The target is a STAS domain-containing protein from a gammaproteobacterium. A nanobody meets it on neighbouring helices that offer both polar and hydrophobic side chains.

Target sequence: MSEAQLQEEGRSLKISGDLNRETVPDLMRQLEARLQQHPGEKICINLQAVTRSDSAGLALLVECRRLMRLQQGSLCFEGLPEQMQHMAQISGLTDFLR

Starting nanobody: QVQLVESGGGLVRTGGSLRLSCAASGSNSDILLAKWYRQAPGLQREWIATIGSAGGTNYASSVEGRFTGSRENEETVYLYLNNLEPEDTAVYYCEVYLRFNDDGYWGQGTQVTVSS

Co-folded model of the target and the binder:
């Protein structure tokens, strides 16, 4: 069974494990709860510990940035794995995830 | 297609209360975030409350302490208006953003009238 985790470190969030259709729904719920506590703020998500991702992982990141924008904040991504960078290029999402 | 149904407006006396409702219907009507606005005659539309998917809320200072937002389920949010004053008279709108959807959706508005 695939596993993924979210850890909060101050104004930074760290995601680890595999991002796929099985893990993303619960991660999104957790991220929504944490990000909604920080309207108008800048929050960074560290992705260095993500081991694998498919398109569900990209959709998660896009949705989180959208959520922060809608509440007048911003989201930055750190440590985007090479696999996810490549997938973003193929999907036309490179600029969105910078 | 997604449709929003707003309800709960009406005429109420000063000090009274109302519950406004905003319900999304249609395929995949899962609300990511809802915002409540109001517009009094001759004024610009004013943001008053935000209700998130996890139930988190925040409010404009003009209504904090008197208005309470809540989420009933994935398709429905409420705004409880308490201790109403004539200055709260306005058309109230909800704006809803659905999960994994690019568009925001607006209701047509519901009139709240507060009499002396």
């Amino acid at each position: 069974m695939s596993e993924a985790q979210l850890q909060e470190e101050g104004r930074s969030l760290k995601i680890s494990g595999d991002l796929n259709r099985e893990t993303v729904p619960d991660l999104m719920r957790q991220l929504e709860a944490r990000l909604q506590q920080h309207p108008g703020e800048k929050i960074c998500i560290n992705l260095q510990a993500v081991t694998r991702s498919d398109s569900a992982g990209l959709a998660l990141l896009v949705e989180c940035r959208r959520l922060m924008r809608l509440q007048q904040g911003s989201l930055c991504f750190e440590g985007l794995p090479e696999q996810m960078q490549h997938m973003a290029q193929i999907s036309g999402l490179t600029d969105f995830l910078r | 297609q997604v449709q929003l149904v707003e309800s709960g407006g009406g005429l109420v006396r000063t000090g009274g209360s109302l519950r406004l409702s905003c319900a999304a219907s249609g395929s995949n009507s899962d609300i990511l975030l809802a915002k409540w606005y109001r517009q009094a005659p001759g004024l610009q539309r004013e943001w008053i409350a935000t209700i998130g998917s996890a139930g988190g809320t925040n409010y404009a200072s003009s209504v904090e302490g008197r208005f309470t937002g809540s989420r009933e389920n994935e398709e429905t949010v409420y705004l409880y208006l308490n201790n109403l004053e004539p200055e709260d008279t306005a058309v109230y709108y909800c704006e809803v953003y659905l999960r994994f959807n690019d568009d925001g959706y607006w209701g047509q508005g519901t009139q709240v009238t507060v009499s002396s």

Nothing here was tested at the bench: all structures and binding effects are model predictions. Numbering runs sequentially along each chain, and residues belong to the binder unless called the target's. Each variant is built on and compared with the reference, the best design so far.

## Variant 1

T50A, G52T, A54V and G56S alter CDR2. T50 has no steady partner, G52 and G56 graze target Q36, and A54 touches target A33 and hydrogen-bonds through its backbone to Q36. Would these swaps strengthen the grip?

Yes, predicted binding strengthens, and this becomes the reference. The pose shifts: T52 and S56 hydrogen-bond to the backbone of target Q36 and Q37 respectively, and both rest on target P39. V54 lies against target Q36 and Q37, while A50 stays free. Small side chains probably fill space the glycines left, though no swap is isolated.

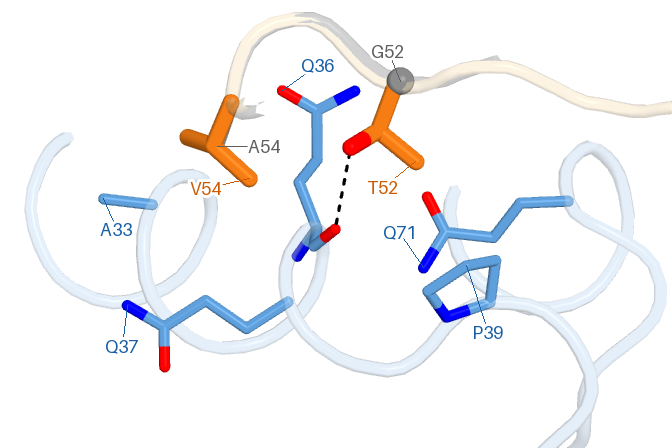
A54V and G52T near target Q36, Q37 and P39, with the old binder laid onto the new pose (old side chains gray, new orange, target blue). Here and below, any dashes link polar atoms that lie close in one sampled model; only those that persist from model to model count as bonds in the text.

## Variant 2

L33 in CDR1 rests on target L70 and Q71, and T57 grazes target P39. Does the L33I, T57V variant show enhanced affinity?

No, predicted affinity is diminished. Both new residues keep the old contacts, and T52 reaches target Q71. However, L32 leaves target Q36 and K35 loses a hydrogen bond to target Q72, which may explain the decline.

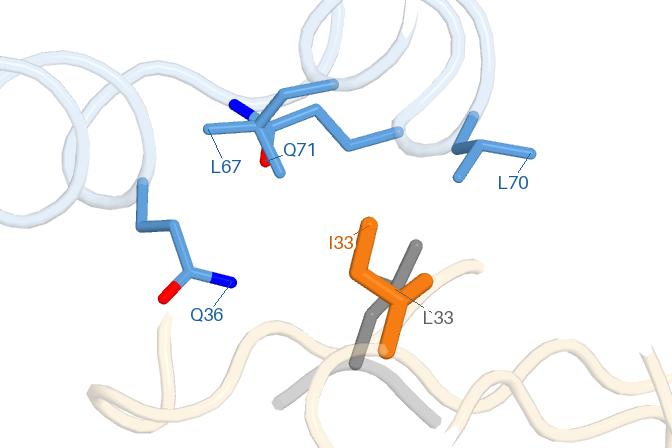
L33I beside target L67, L70 and Q71.

## Variant 3

Besides L33 and T57, this variant changes Y97, which lies on target L70, and D102, whose backbone bonds to target R66. Hypothetically, would L33Y, T57E, Y97F and D102G make binding worse or better?

Far worse, by prediction, with no reliable pose. Tyrosine may be too large at 33, but any of the swaps could contribute.

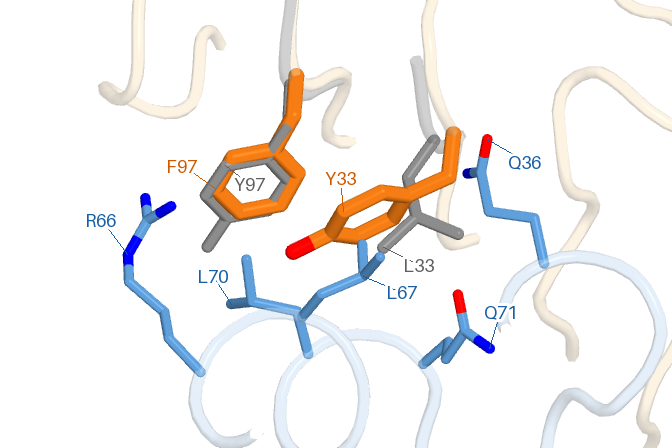
L33Y and Y97F laid onto the reference pose near target R66, L70 and Q71.

## Variant 4

In CDR3, Y97 covers target L70 and R99 forms a salt bridge with target E32. In what direction would Y97R and R99K move binding?

Sharply downward in the model, which cannot place the binder with confidence. Arginine probably suits a leucine surface poorly, and lysine keeps the charge at 99 but shortens its reach.

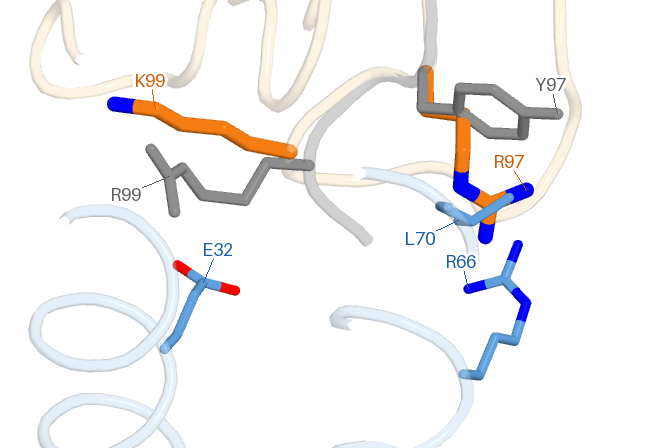
Y97R and R99K laid onto the reference pose near target E32 and L70.

## Variant 5

T52 and S56 bond to the target's backbone, T57 skims target P39, and N58 touches target P39 and G40. Do T52M, S56G, T57V and N58G tighten or loosen the modelled complex?

They loosen it greatly, leaving the pose uncertain. Losing the hydrogen-bonding hydroxyls at 52 and 56 is a plausible cause.

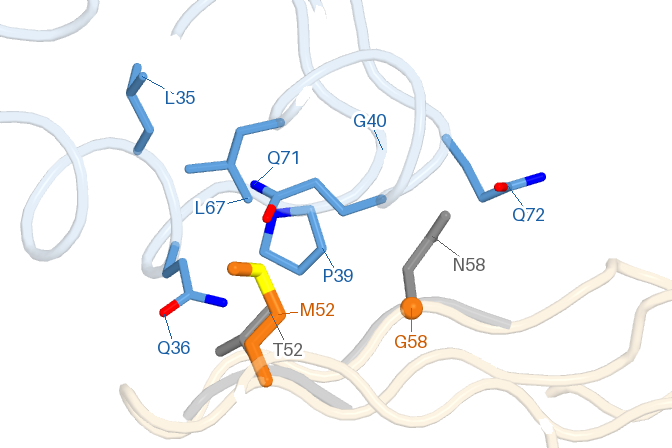
T52M and N58G laid onto the reference pose near target Q36, P39 and G40.

## Variant 6

V54 and S56 sit against target Q37, and R99 pairs with target E32. Would V54W, S56K and R99N strengthen the grip?

No, the predicted grip is much weaker, and no dependable pose emerges. Large side chains may crowd CDR2, while asparagine cannot make a salt bridge.

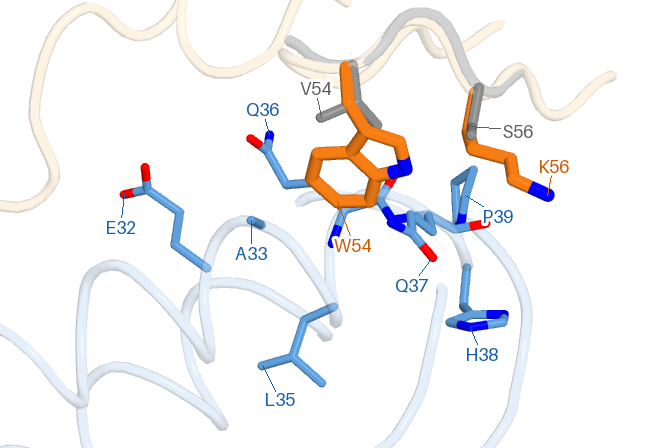
V54W and S56K laid onto the reference pose near target Q36, Q37 and P39.

## Variant 7

L32 touches target E32 and Q36, while S56, Y97 and D102 meet target Q37, L70 and R66 respectively. Does the L32F, S56Y, Y97K, D102Y variant show enhanced affinity?

No, computed affinity is greatly diminished, and the placement is unresolved. Bulk at 56 and charge at 97 are suspects, though the effects cannot be separated.

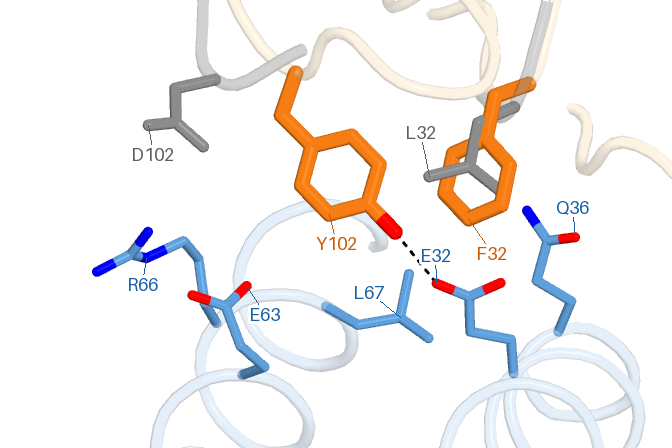
L32F and D102Y with target E32, Q36 and R66.

## Variant 8

S56 bonds to the backbone of target Q37, and R99 bridges to target E32. Would S56L and R99H make binding worse or better?

Far worse, the model predicts, without settling on a pose. Leucine is bulkier and lacks a hydroxyl, and histidine is shorter than arginine and mostly neutral; either could matter.

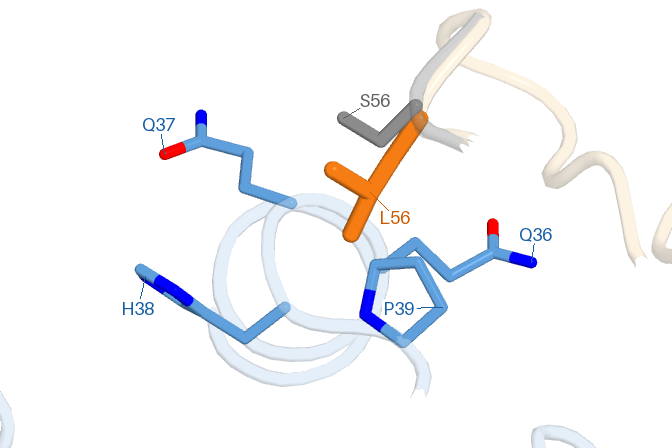
S56L laid onto the reference pose beside target Q37 and P39.

## Variant 9

Y97 and R99 again start out against target L70 and E32. Which way would Y97M and R99H move binding?

Steeply downward, by prediction, with no trustworthy pose. Methionine is hydrophobic but has no flat ring, and its effect is entangled with the loss of arginine.

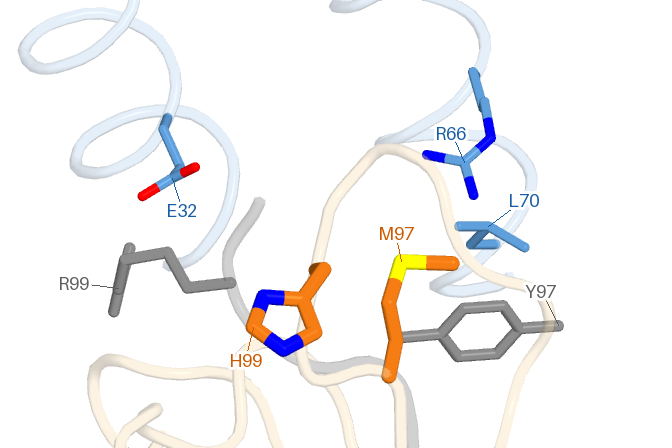
Y97M and R99H laid onto the reference pose near target E32 and L70.

## Variant 10

S53 hydrogen-bonds to target Q36, V54 leans on target Q36 and Q37, and R99 pairs with target E32. Do S53N, V54T and R99G tighten or loosen the modelled complex?

They loosen it severely, and the binder finds no clear position. The CDR2 swaps are modest, so removing the arginine side chain may matter more.

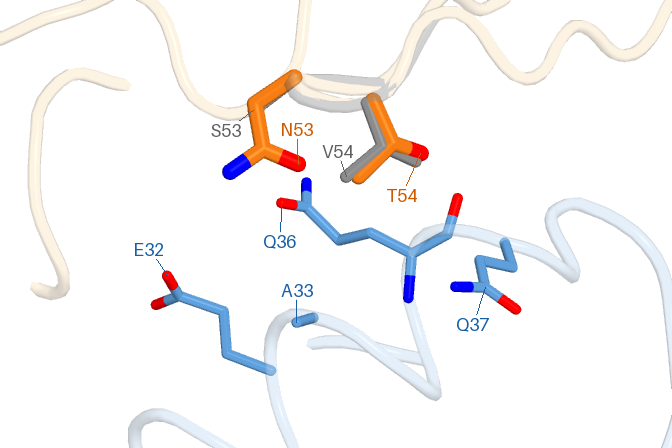
V54T and S53N laid onto the reference pose near target Q36 and Q37.

## Variant 11

T57 only brushes target P39, while N58 rests on target P39 and G40. Would T57Y and N58D strengthen the grip?

No, the predicted grip weakens greatly, and the pose is in doubt. Such light contacts hardly explain this, though a ring or a charge may fit poorly beside the target's loop.

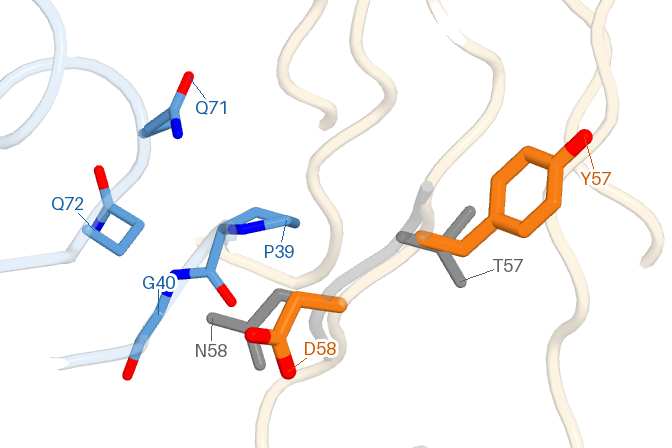
N58D and T57Y laid onto the reference pose near target P39 and G40.

## Variant 12

L32 lies on target E32 and Q36, N58 on target P39 and G40, and N101 grazes target R66. Does the L32F, N58G, N101S variant show enhanced affinity?

Yes, predicted affinity is enhanced, making this the reference. F32 keeps leucine's contacts and also reaches target L67, while G58 and S101 touch little. The ring plausibly spans the helices better, though it is not tested alone. The gain comes despite losing the R99 salt bridge and the hydrogen bonds from K35 to target Q72 and D102 to target R66.

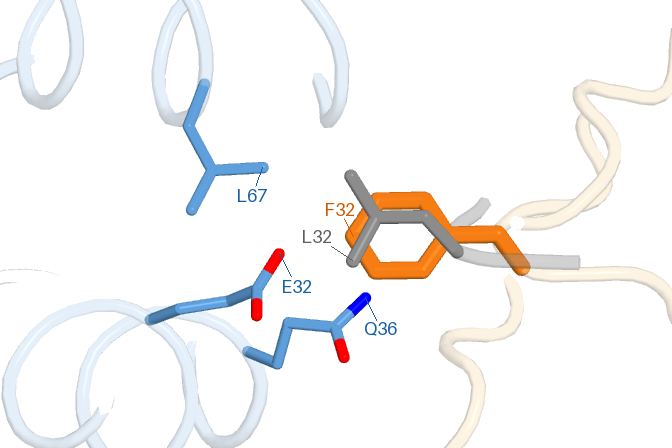
L32F among target E32, Q36 and L67.

## Variant 13

F32 spans target E32, Q36 and L67, S56 touches target Q37 and P39, and Y97 covers target L70. Would F32T, S56Y and Y97D make binding worse or better?

Far worse in the model, and the binder docks differently. T32 meets target A59 and V62, Y56 lies near target L93 and F96, and D97 forms a salt bridge with target R21. Losing the rings at 32 and 97 probably undermines the earlier site, and the new contacts do not compensate.

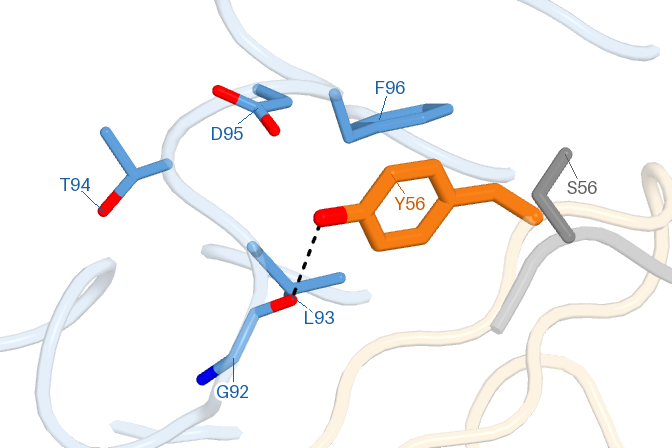
S56Y near target G92, L93 and F96, with the old binder laid onto the new pose.

## Variant 14

L33 sits against target L70 and Q71, and S53 bonds to target Q36. In what direction would L33D and S53T move binding?

Far downward, by prediction, with no convincing pose. Burying a carboxylate beside leucine is probably costly, and threonine's extra methyl may also interfere.

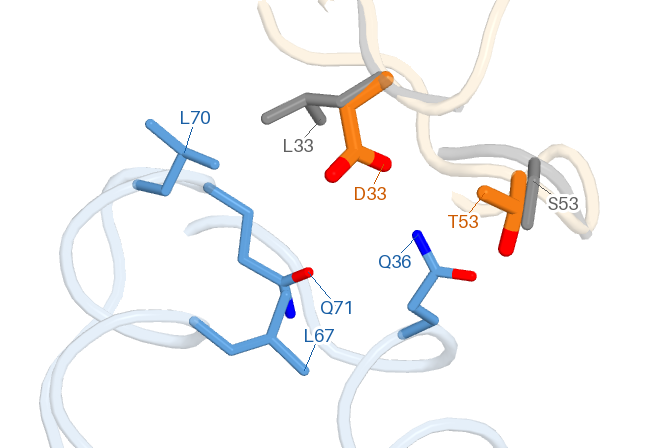
L33D and S53T laid onto the reference pose near target Q36, L70 and Q71.

## Variant 15

L33 still contacts target L70 and Q71, and T57 skims target P39. On the present reference, do L33I and T57V tighten or loosen the modelled complex?

They tighten it, and both are carried forward. Their own contacts are unchanged, but K35 settles against target L70, and A50 and T52 against target Q71. F32 loses its backbone bond to target Q36, and V54 leaves target Q37. The same swaps hurt in variant 2, so their value seems to depend on the surrounding residues, perhaps F32.

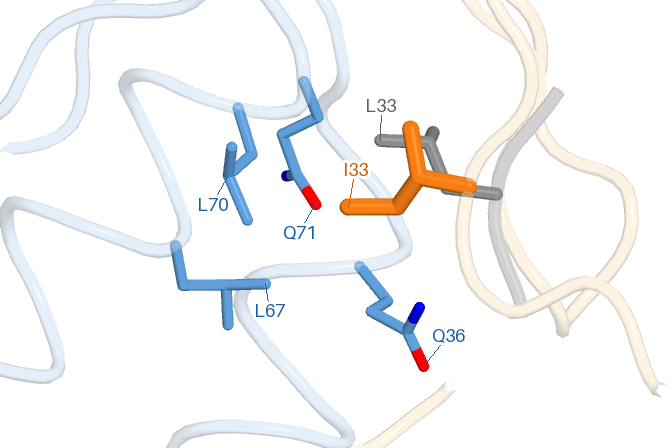
L33I beside target Q36, L70 and Q71.

## Variant 16

F32 touches target E32, Q36 and L67, S56 rests on target Q37 and P39, and the backbone of S101 now bonds to target R66. Would F32V, S56A and S101Y strengthen the grip?

No, the predicted grip weakens, so the reference stands. A56 keeps serine's contacts, but V32 merely grazes target Q36 and Y101 has no steady partner. The salt bridges from R99 to target E32 and D102 to target R66, both present in this reference, disappear. Valine is probably too short to span the helices.

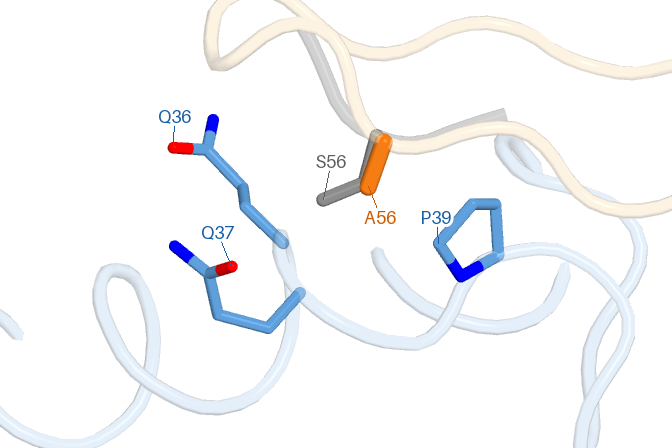
S56A beside target Q36, Q37 and P39.

## What the predictions favor

Variant 15 is the best overall. It is predicted to bind far better than the start, with moderate confidence in its interface.

Final sequence: QVQLVESGGGLVRTGGSLRLSCAASGSNSDIFIAKWYRQAPGLQREWIAAITSVGSVGYASSVEGRFTGSRENEETVYLYLNNLEPEDTAVYYCEVYLRFSDDGYWGQGTQVTVSS

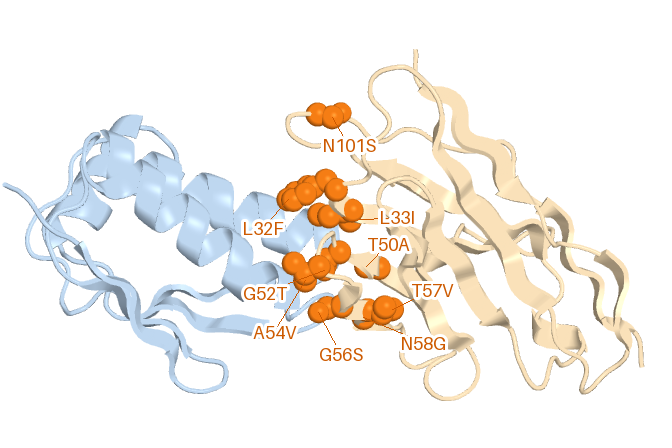
The final complex, target pale blue and binder pale orange, with side chains that differ from the start as orange spheres.

Because swaps always come in groups, these preferences are inferences. The predictions favor a large hydrophobic side chain at 32, best phenylalanine, reaching target L67. Around target L70 and Q71 they favor an aliphatic residue at 33 and tyrosine at 97, with K35 bonding to the backbone of target L70 and to Q72.

Along target Q36, Q37 and P39, they favor compact residues: hydroxyls at 52 and 53, valine at 54 and serine at 56. R99 and D102 complement the charges of target E32 and R66. Every variant replacing R99 or Y97 fares far worse in the model, although the R99 salt bridge is absent from one improved design.

The predictions argue against bulk at 52, 54, 56 or 57, a charge or ring at 33, and a small side chain at 32.